# Mutants of a minibinder against a KTSC domain-containing protein

The target is a KTSC domain-containing protein from a Flavobacteriales bacterium.

Target sequence: MRSLFLLSGLLVGLWAHGQDCYDLSGNSSWISLACHYDDGRMLIRMQGNDYVFCGVPSSIFNGLIRADSPGEYYQAYIKGRYSCY

Starting binder, the first template for mutation: SEEEAIAALIKAIVNAIFDFPPDDDDNPLLDFLFAVIEYLIQQYGLSEAARDFLRSKLRFQEDFQRTETWRNLSEKEKRNIRRRMERLRRLLEQ

The two are predicted to dock like this:
């Protein structure tokens, strides 16, 4: 199934499977995008680079996209965890 | 109210300060953001709601320093987070 994207790289569509993406550039100087997938992968775009995390519960992703300080949240709850090995 | 608006602005600026990567402490924007908070406190005072928020932010960061994630940070990252916390503590002392 092909995903349908919103303007700035958000993936939304009628046929989108397992993808939920949010633009964070309004709340963070350096974290611009976060996506979560049904298989537990998460993508975070930081300083223009994409980083992939694995085994990420929806609650962790939801905390990131709702954070008043996404960089603080990333540092406390995501960094050094959820390696894709 | 004006008090609520100033408190909300201080909270937003503090959240922006702690959003910055911990290895980006030479960024002049951090100094500017702290200066804006200092100006706001000088002009309008620091409401109890804003004080409670600053204290809760310090408690959060102190609790973070007890985690394995903190222990695995570089010495530069630890130093920079501690420096931001110390500047925040000084605001509470005004």
């Amino acid at each position: 199934m092909r995903s349908l994207f919103l303007l700035s790289g958000l993936l939304v569509g009628l046929w989108a499977h397992g993808q939920d993406c949010y633009d964070l550039s309004g709340n963070s100087s350096w974290i611009s995008l976060a996506c979560h997938y049904d298989d537990g992968r998460m993508l975070i775009r930081m300083q223009g680079n994409d980083y992939v995390f694995c085994g990420v519960p929806s609650s962790i992703f939801n905390g990131l996209i709702r954070a008043d300080s996404p960089g603080e949240y990333y540092q406390a709850y995501i960094k050094g965890r959820y390696s894709c090995y | 109210s004006e008090e609520e608006a100033i408190a909300a602005l201080i909270k937003a600026i503090v959240n922006a300060i702690f959003d910055f990567p911990p290895d980006d402490d030479d960024n002049p924007l951090l100094d500017f953001l702290f200066a804006v908070i200092e100006y706001l406190i000088q002009q309008y005072g620091l409401s109890e709601a804003a004080r409670d928020f600053l204290r809760s932010k310090l408690r959060f960061q102190e609790d973070f320093q007890r985690t394995e994630t903190w222990r695995n940070l570089s010495e530069k990252e630890k130093r920079n987070i501690r420096r931001r916390m110390e500047r925040l503590r000084r605001l509470l002392e005004q």

Every structure and binding effect described here is predicted by computation, not measured.

Mutant 1 carries Phe18Ser, Phe60Thr and Leu73Asp. Binder Phe18 and Phe60 both lie against target Glu72, Phe60 also covers Ala76 and Tyr77, and Leu73 rests on target Lys79. In the template, these mutations seem highly unfavorable to predicted binding. Asp73 gains a salt bridge to Lys79, but Thr60 loses hold of the target. The lost aromatic surface may outweigh the new charge pair.

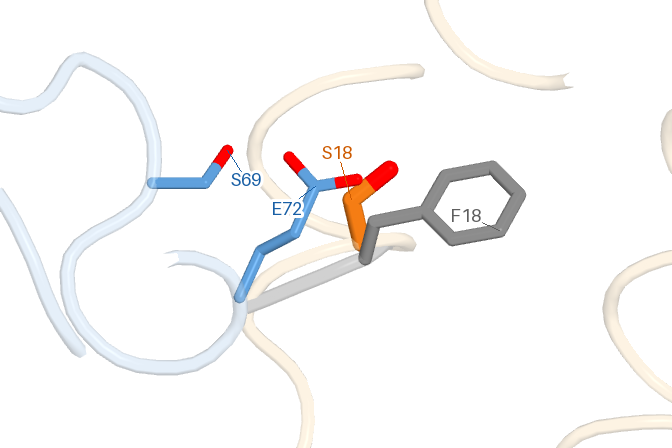
Phe18Ser near target Ser69 and Glu72, with the old side chain gray, the new one orange and target residues blue. Only one of the repeated predictions is pictured each time, with dashes for its possible hydrogen bonds; the text follows the consensus of the predictions, so the two can differ.

Mutant 2 carries Gln61Trp, Asp63Asn, Thr69Tyr and Leu73Glu. Binder Gln61 and Thr69 hydrogen-bond to target Glu72 and Arg81 respectively, Leu73 touches Lys79, and Asp63 has no lasting contact. Predicted binding goes up, and this becomes the template. Trp61 keeps the hydrogen bond while packing against Glu72 and Gln75, Tyr69 lies on Arg81, and Glu73 forms a salt bridge with Lys79. Broader packing and charge pairing may both help.

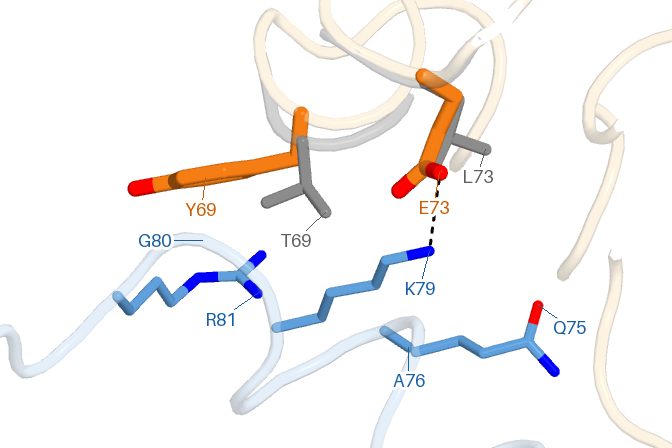
Thr69Tyr and Leu73Glu near target Gln75, Lys79 and Arg81.

Mutant 3 carries Lys57Met, Phe64Tyr, Tyr69Phe and Glu73Lys. Binder Lys57 and Glu73 form salt bridges with target Glu72 and Lys79, while Phe64 and Tyr69 touch Ala76 and Arg81. This variant is predicted to be much less able to bind. No reliable pose emerges, plausibly because both charge pairs are removed and Lys73 would repel Lys79.

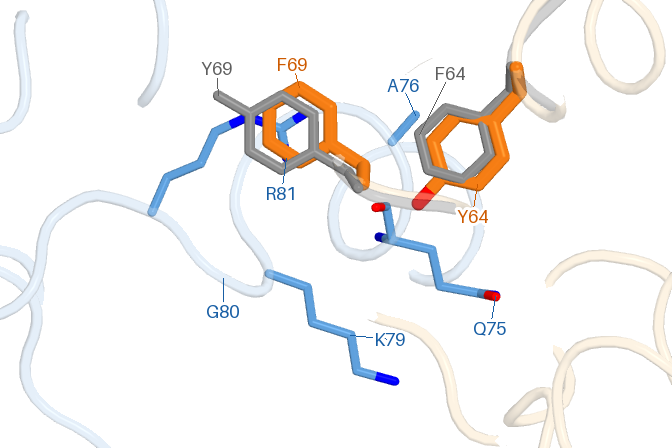
Phe64Tyr and Tyr69Phe laid onto the template's pose, near target Ala76 and Arg81.

Mutant 4 carries Phe18Pro, Pro21Leu, Lys57Arg and Phe60Tyr. Binder Phe18 grazes the target around Glu72, Pro21 sits on Trp30, Lys57 pairs with Glu72, and Phe60 spans Glu72, Ala76 and Tyr77. The model indicates severely impaired binding. Arg57 keeps the salt bridge, but the binder shifts, Leu21 leaves Trp30, and binder Asn15 loses its contacts. Proline, lacking a backbone NH, may distort the first helix.

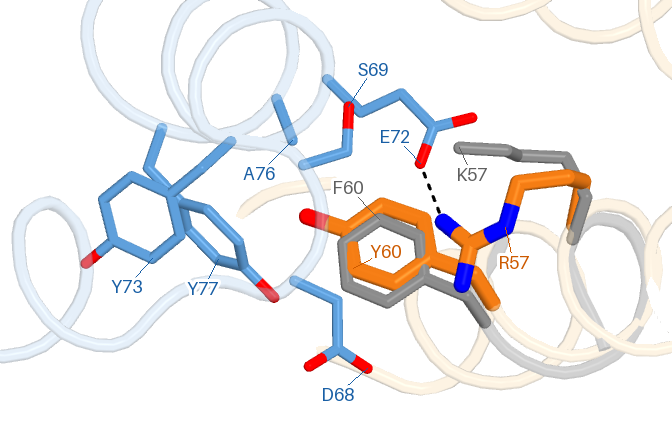
Phe60Tyr and Lys57Arg near target Glu72, Ala76 and Tyr77, with the old binder laid onto the new pose.

Mutant 5 carries Glu73Gln, Glu77Arg and Ile81Phe. Both binder glutamates pair with target Lys79, and Ile81 brushes target Gln75. The combination seems very unfavorable to modelled binding. The complex cannot be placed with confidence, perhaps because Lys79 loses both acidic partners and faces an arginine instead.

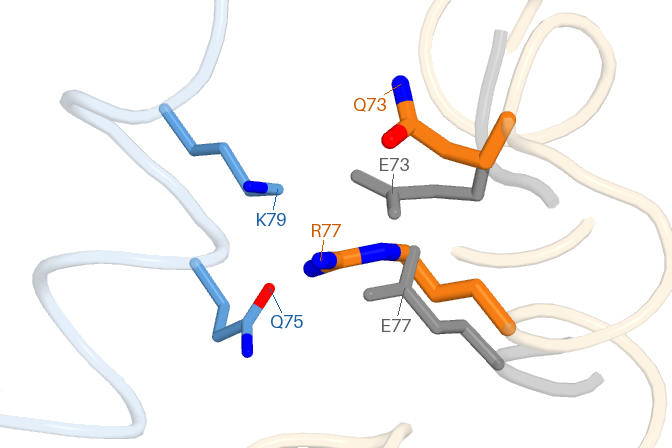
Glu77Arg and Glu73Gln near target Gln75 and Lys79.

Mutant 6 carries Leu29Glu and Ala35Gly, in the binder's second helix, where neither residue steadily touches the target. Predicted binding stays about where it is, and the template is kept. The new residues also stay clear of the target, which probably explains the tolerance.

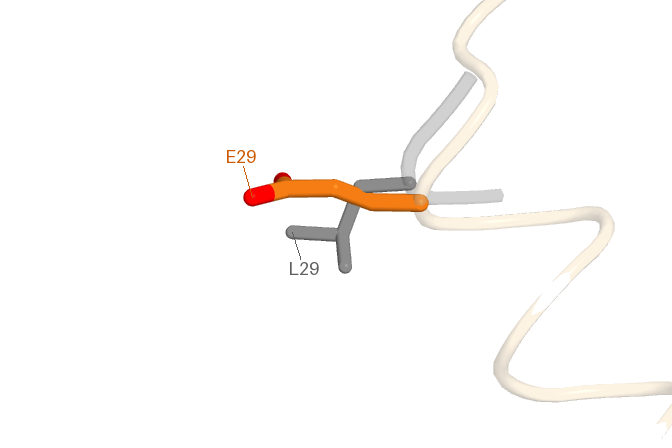
Leu29Glu, with no target residue close enough to draw.

Mutant 7 carries Phe20Ile, Leu29Glu and Lys78Gln. Binder Phe20, in a loop, skims target Ser29, Trp30 and Gln75; the other two make no regular contact. This variant is expected to be better able to bind, and becomes the template. Ile20 only brushes Trp30, while binder Phe18 gains a backbone-to-backbone hydrogen bond with target Glu72. The neighboring backbone may settle better, though the mutated side chains' own contacts explain little.

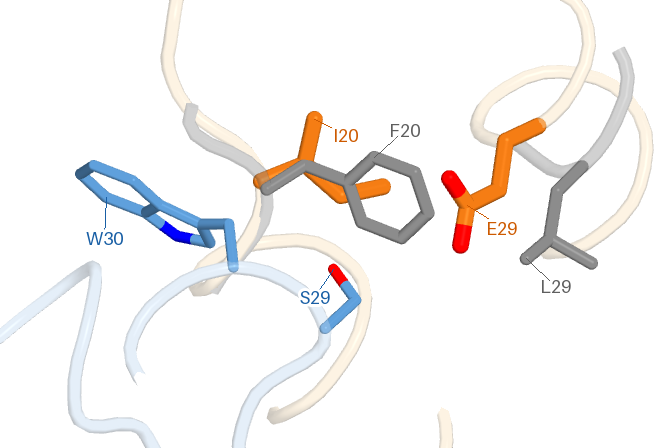
Phe20Ile and Leu29Glu, with target Ser29 and Trp30.

Mutant 8 carries Glu77Val and Leu92Ala, in the binder's last helix. Glu77 forms a salt bridge with target Lys79, and Leu92 has no steady partner on the target. The model reports improved binding, and both mutations enter the template. Val77 gives up the bridge, but binder Glu73 keeps its own and adds a hydrogen bond to target Gln75, while Trp61 reaches Ala76. One acidic partner for Lys79 appears sufficient.

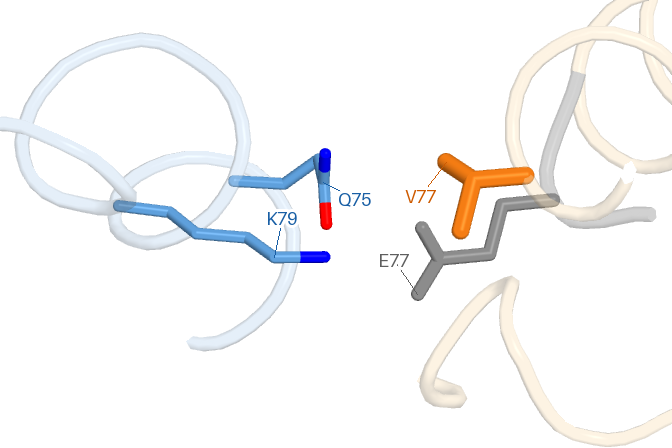
Glu77Val near target Gln75 and Lys79.

Mutant 9 carries Phe60Ile and Phe64Tyr, in the binder's third helix. Both rings touch target Ala76, and Phe60 also meets Tyr77. The pair seems strongly unfavorable to predicted binding. Tyr64 adds a hydrogen bond to target Gln75, but Ile60 and binder Trp61 both lose Ala76. The polar gain probably cannot replace the nonpolar cover over that alanine.

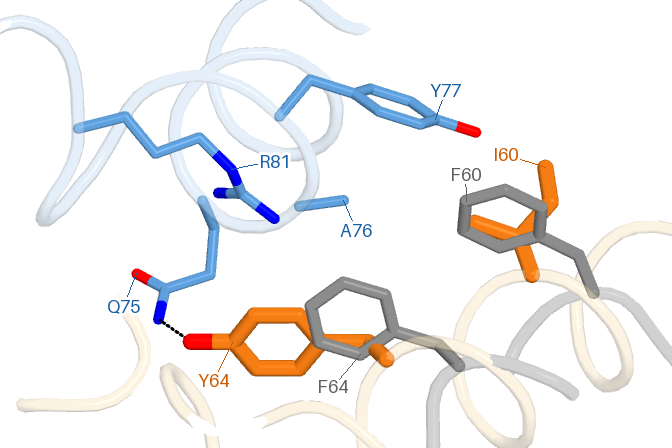
Phe64Tyr and Phe60Ile near target Gln75, Ala76 and Tyr77.

Mutant 10 carries Pro22Glu, Phe60Arg, Phe64Leu and Val77Glu. Binder Pro22 rests on target Gln75, the phenylalanines cover Ala76, and Val77 grazes Gln75 and Lys79. Computed binding goes down sharply. Arg60 pairs with target Glu72 and both new glutamates with Lys79, but Leu64 hardly reaches the target and binder Trp61 slips off Gln75 and Ala76. Exposed salt bridges are likely a poor trade for aromatic packing.

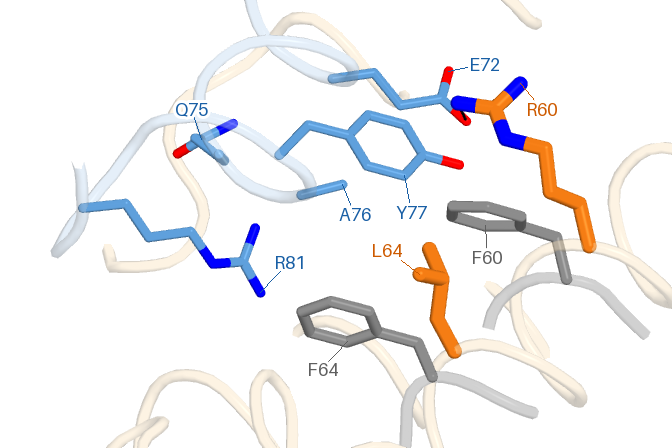
Phe60Arg and Phe64Leu near target Glu72, Ala76 and Tyr77.

Mutant 11 carries Asn15Ile, Asp19Asn and Phe60Met. Binder Asn15 touches target Asp68 and Ser69, and Phe60 touches Ala76 and Tyr77. Binder Asp19 hydrogen-bonds to target Ser28 and the backbones of Ser29 and Gly71, with further bonds from its own backbone to Trp30 and Ser69. The variant is predicted to be far less able to bind, and has no dependable pose. Asparagine trades an accepting oxygen for a donor, which may disrupt that network.

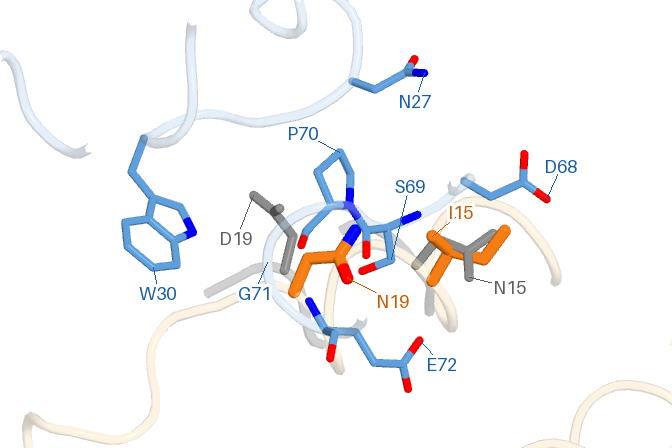
Asp19Asn and Asn15Ile laid onto the template's pose, near target Asp68, Ser69 and Gly71.

Mutant 12 carries Pro21Leu, Phe60Leu, Phe64Ile and Tyr69Phe. Binder Pro21 meets target Trp30, the phenylalanines meet Ala76, and Tyr69 meets Arg81. The model gives heavily impaired binding. Positions 21, 64 and 69 keep those partners, but Leu60 moves from Ala76 and Tyr77 to Glu72, and binder Trp61 loses Ala76. Hydrophobicity alone may not replace the shape of the rings.

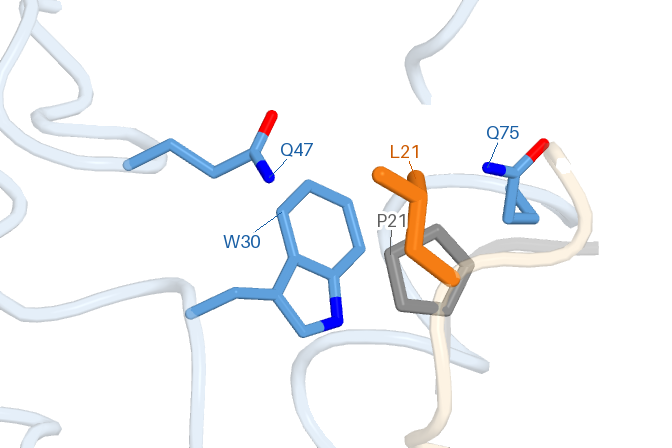
Pro21Leu near target Trp30, Gln47 and Gln75.

Mutant 13 carries Asn15Lys, Asp19Asn, Phe60Trp and Tyr69Met. Binder Asn15 and Asp19 hold the target loops around Ser69 and Ser28, Phe60 lies on Ala76 and Tyr77, and Tyr69 on Arg81. The set seems deeply unfavorable to predicted binding. No trustworthy pose results. Asp19Asn, shared with mutant 11, is a suspect, though both mutants also change positions 15 and 60.

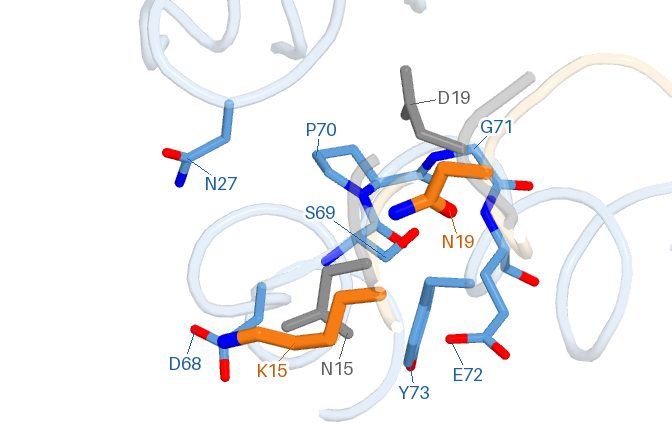
Asp19Asn and Asn15Lys laid onto the template's pose, near target Asp68, Ser69 and Gly71.

Mutant 14 carries Asp19Thr, Pro21Val, Phe64His and Glu73Asp. Binder Asp19 bonds into the target's loops, Pro21 and Phe64 touch Trp30 and Ala76, and Glu73 engages Gln75 and Lys79. Expected binding drops steeply. The pose is uncertain, but neutral, branched threonine seems unlikely to reproduce the carboxylate's hydrogen bonds.

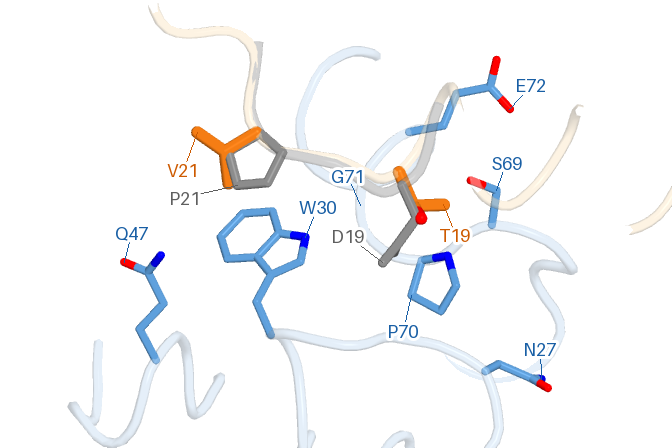
Asp19Thr and Pro21Val laid onto the template's pose, near target Trp30, Ser69 and Gly71.

Mutant 15 carries Pro21Gln, Phe60Trp and Phe64Leu. Binder Pro21 lies on target Trp30, with both phenylalanines on Ala76. The variant is computed to be much less able to bind. Gln21 adds a hydrogen bond to target Gln47 and Trp60 covers Glu72, Ala76 and Tyr77, yet Leu64 disengages and binder Trp61 loses Ala76. A bigger ring at 60 apparently cannot make up for those losses.

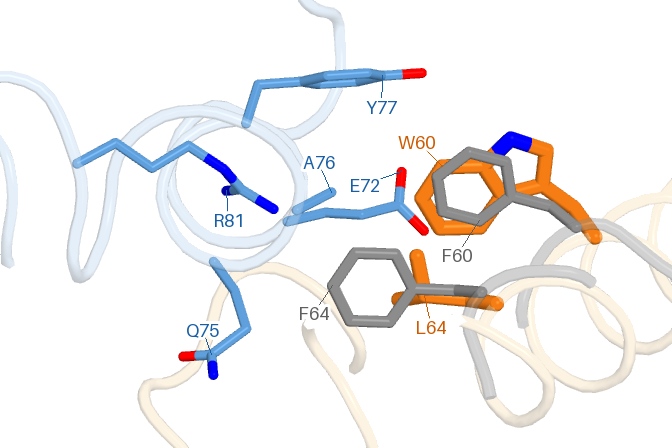
Phe60Trp and Phe64Leu near target Glu72, Ala76 and Tyr77.

Mutant 16 carries Phe18His and Glu73Tyr. Binder Phe18 packs against target Glu72 and bonds to its backbone, while Glu73 engages Gln75 and Lys79. The model points to greatly impaired binding. His18 keeps both interactions, and Tyr73 bonds to the Gln75 backbone and touches Lys79 without a salt bridge. The missing charge is a plausible cause, though histidine's polarity may also cost something.

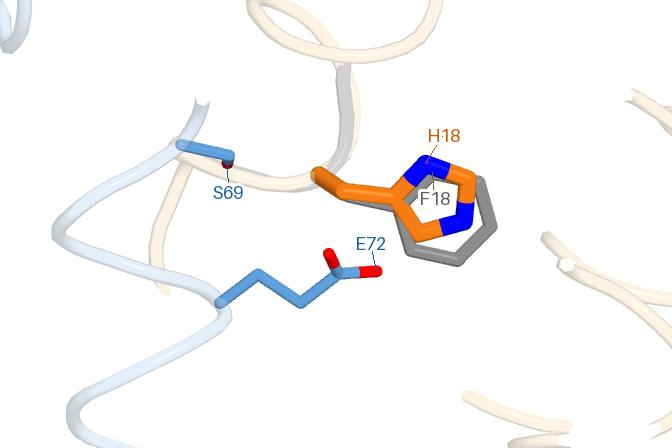
Phe18His near target Ser69 and Glu72.

Mutant 17 carries Asp19Leu and Glu73Arg. Binder Asp19 bonds to target Ser28, Ser29 and Gly71, and Glu73 pairs with Lys79. These changes seem highly unfavorable to modelled binding. No convincing complex forms, presumably because leucine's side chain accepts no hydrogen bonds and arginine would repel Lys79.

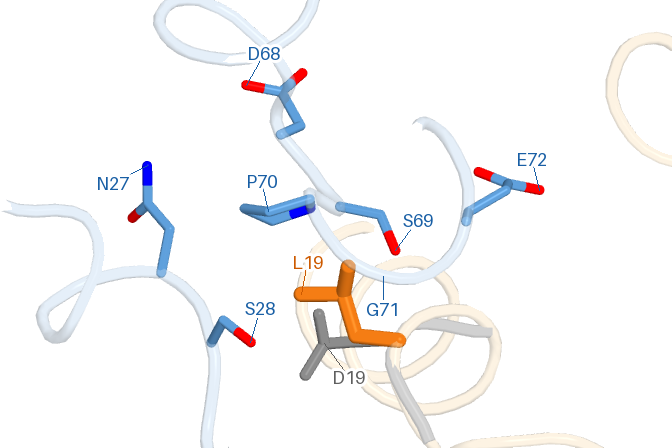
Asp19Leu laid onto the template's pose, near target Ser28, Ser69 and Gly71.

Mutant 18 carries Asp19Val and Val77Gln. Binder Asp19 links the target's Ser28 and Gly71 regions, while Val77 lightly touches Gln75 and Lys79. Predicted binding falls a long way. The binder shifts, Val19 settles against target Trp30 and Gly71, and binder Asn15 loses Asp68 and Ser69. Since Val77 made so little contact, the lost Asp19 network is the likelier cause.

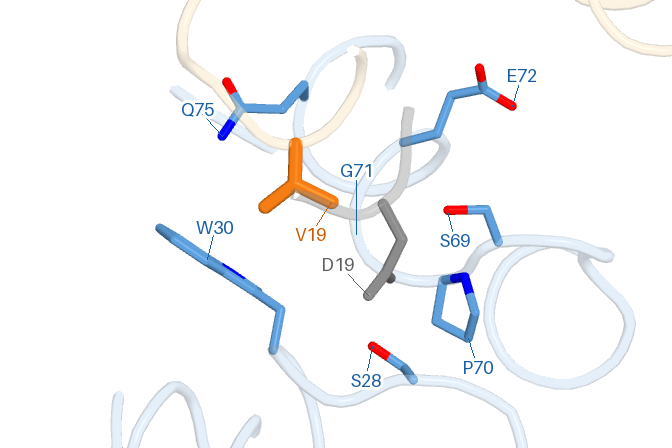
Asp19Val near target Ser28, Trp30 and Gly71.

Mutant 19 carries Phe18Tyr, Phe64Glu and Glu73Met. These binder residues contact target Glu72, Ala76, and Gln75 with Lys79, respectively. The variant is predicted to be far less able to bind. Its pose is unresolved; placing a charge by nonpolar Ala76 while removing the partner of Lys79 may be responsible.

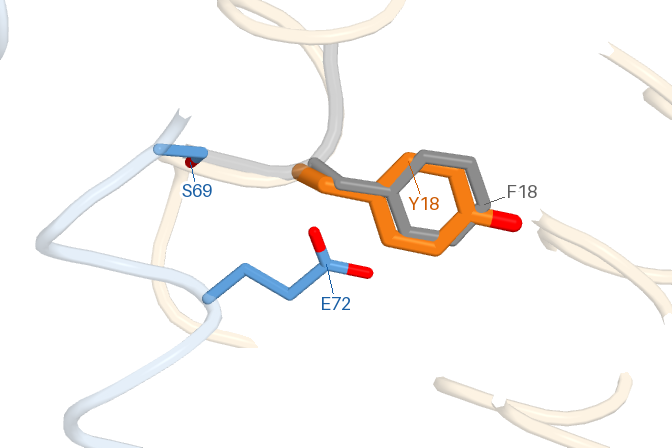
Phe18Tyr near target Ser69 and Glu72.

The best design is mutant 8, which also carries the mutations of mutants 2 and 7. It has a confidently modelled interface and is predicted to bind far better than the starting binder.

Final sequence: SEEEAIAALIKAIVNAIFDIPPDDDDNPELDFLFAVIEYLIQQYGLSEAARDFLRSKLRFWENFQRTEYWRNESEKVQRNIRRRMERLRRLAEQ

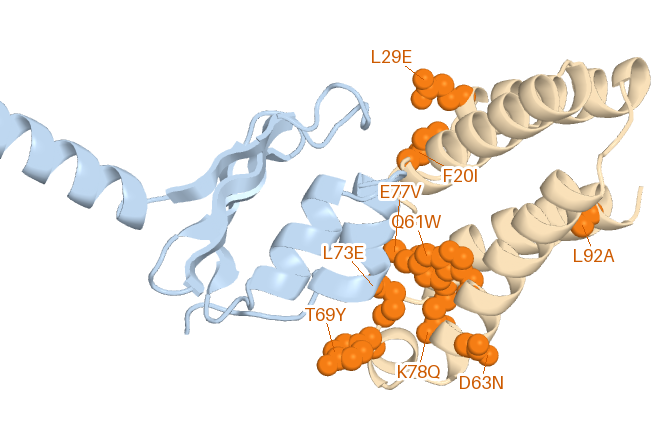
The final complex, with the target pale blue, the binder pale orange and side chains that differ from the start as orange spheres.

Mutations always come in groups here, so preferences at single positions are inferences. The predictions favor an aspartate at binder position 19, accepting hydrogen bonds from target Ser28 and the Ser29 and Gly71 backbones. Around it, binder Asn15 meets target Asp68 and Ser69, Phe18 meets Glu72, and Pro21 and Pro22 rest on Trp30 and Gln75.

They also favor aromatic cover over the target helix bearing Ala76 and Tyr77, supplied by binder Phe60, Trp61 and Phe64, with Tyr69 on target Arg81. Complementary charges flank this patch: binder Lys57 for target Glu72, and binder Glu73 for target Lys79.

The predictions disfavor replacing Asp19, Phe18, Phe60 or Phe64, even with similar residues, and putting a neutral or positive side chain in place of Glu73. Extra salt bridges or hydrogen bonds do not appear to repay lost aromatic packing.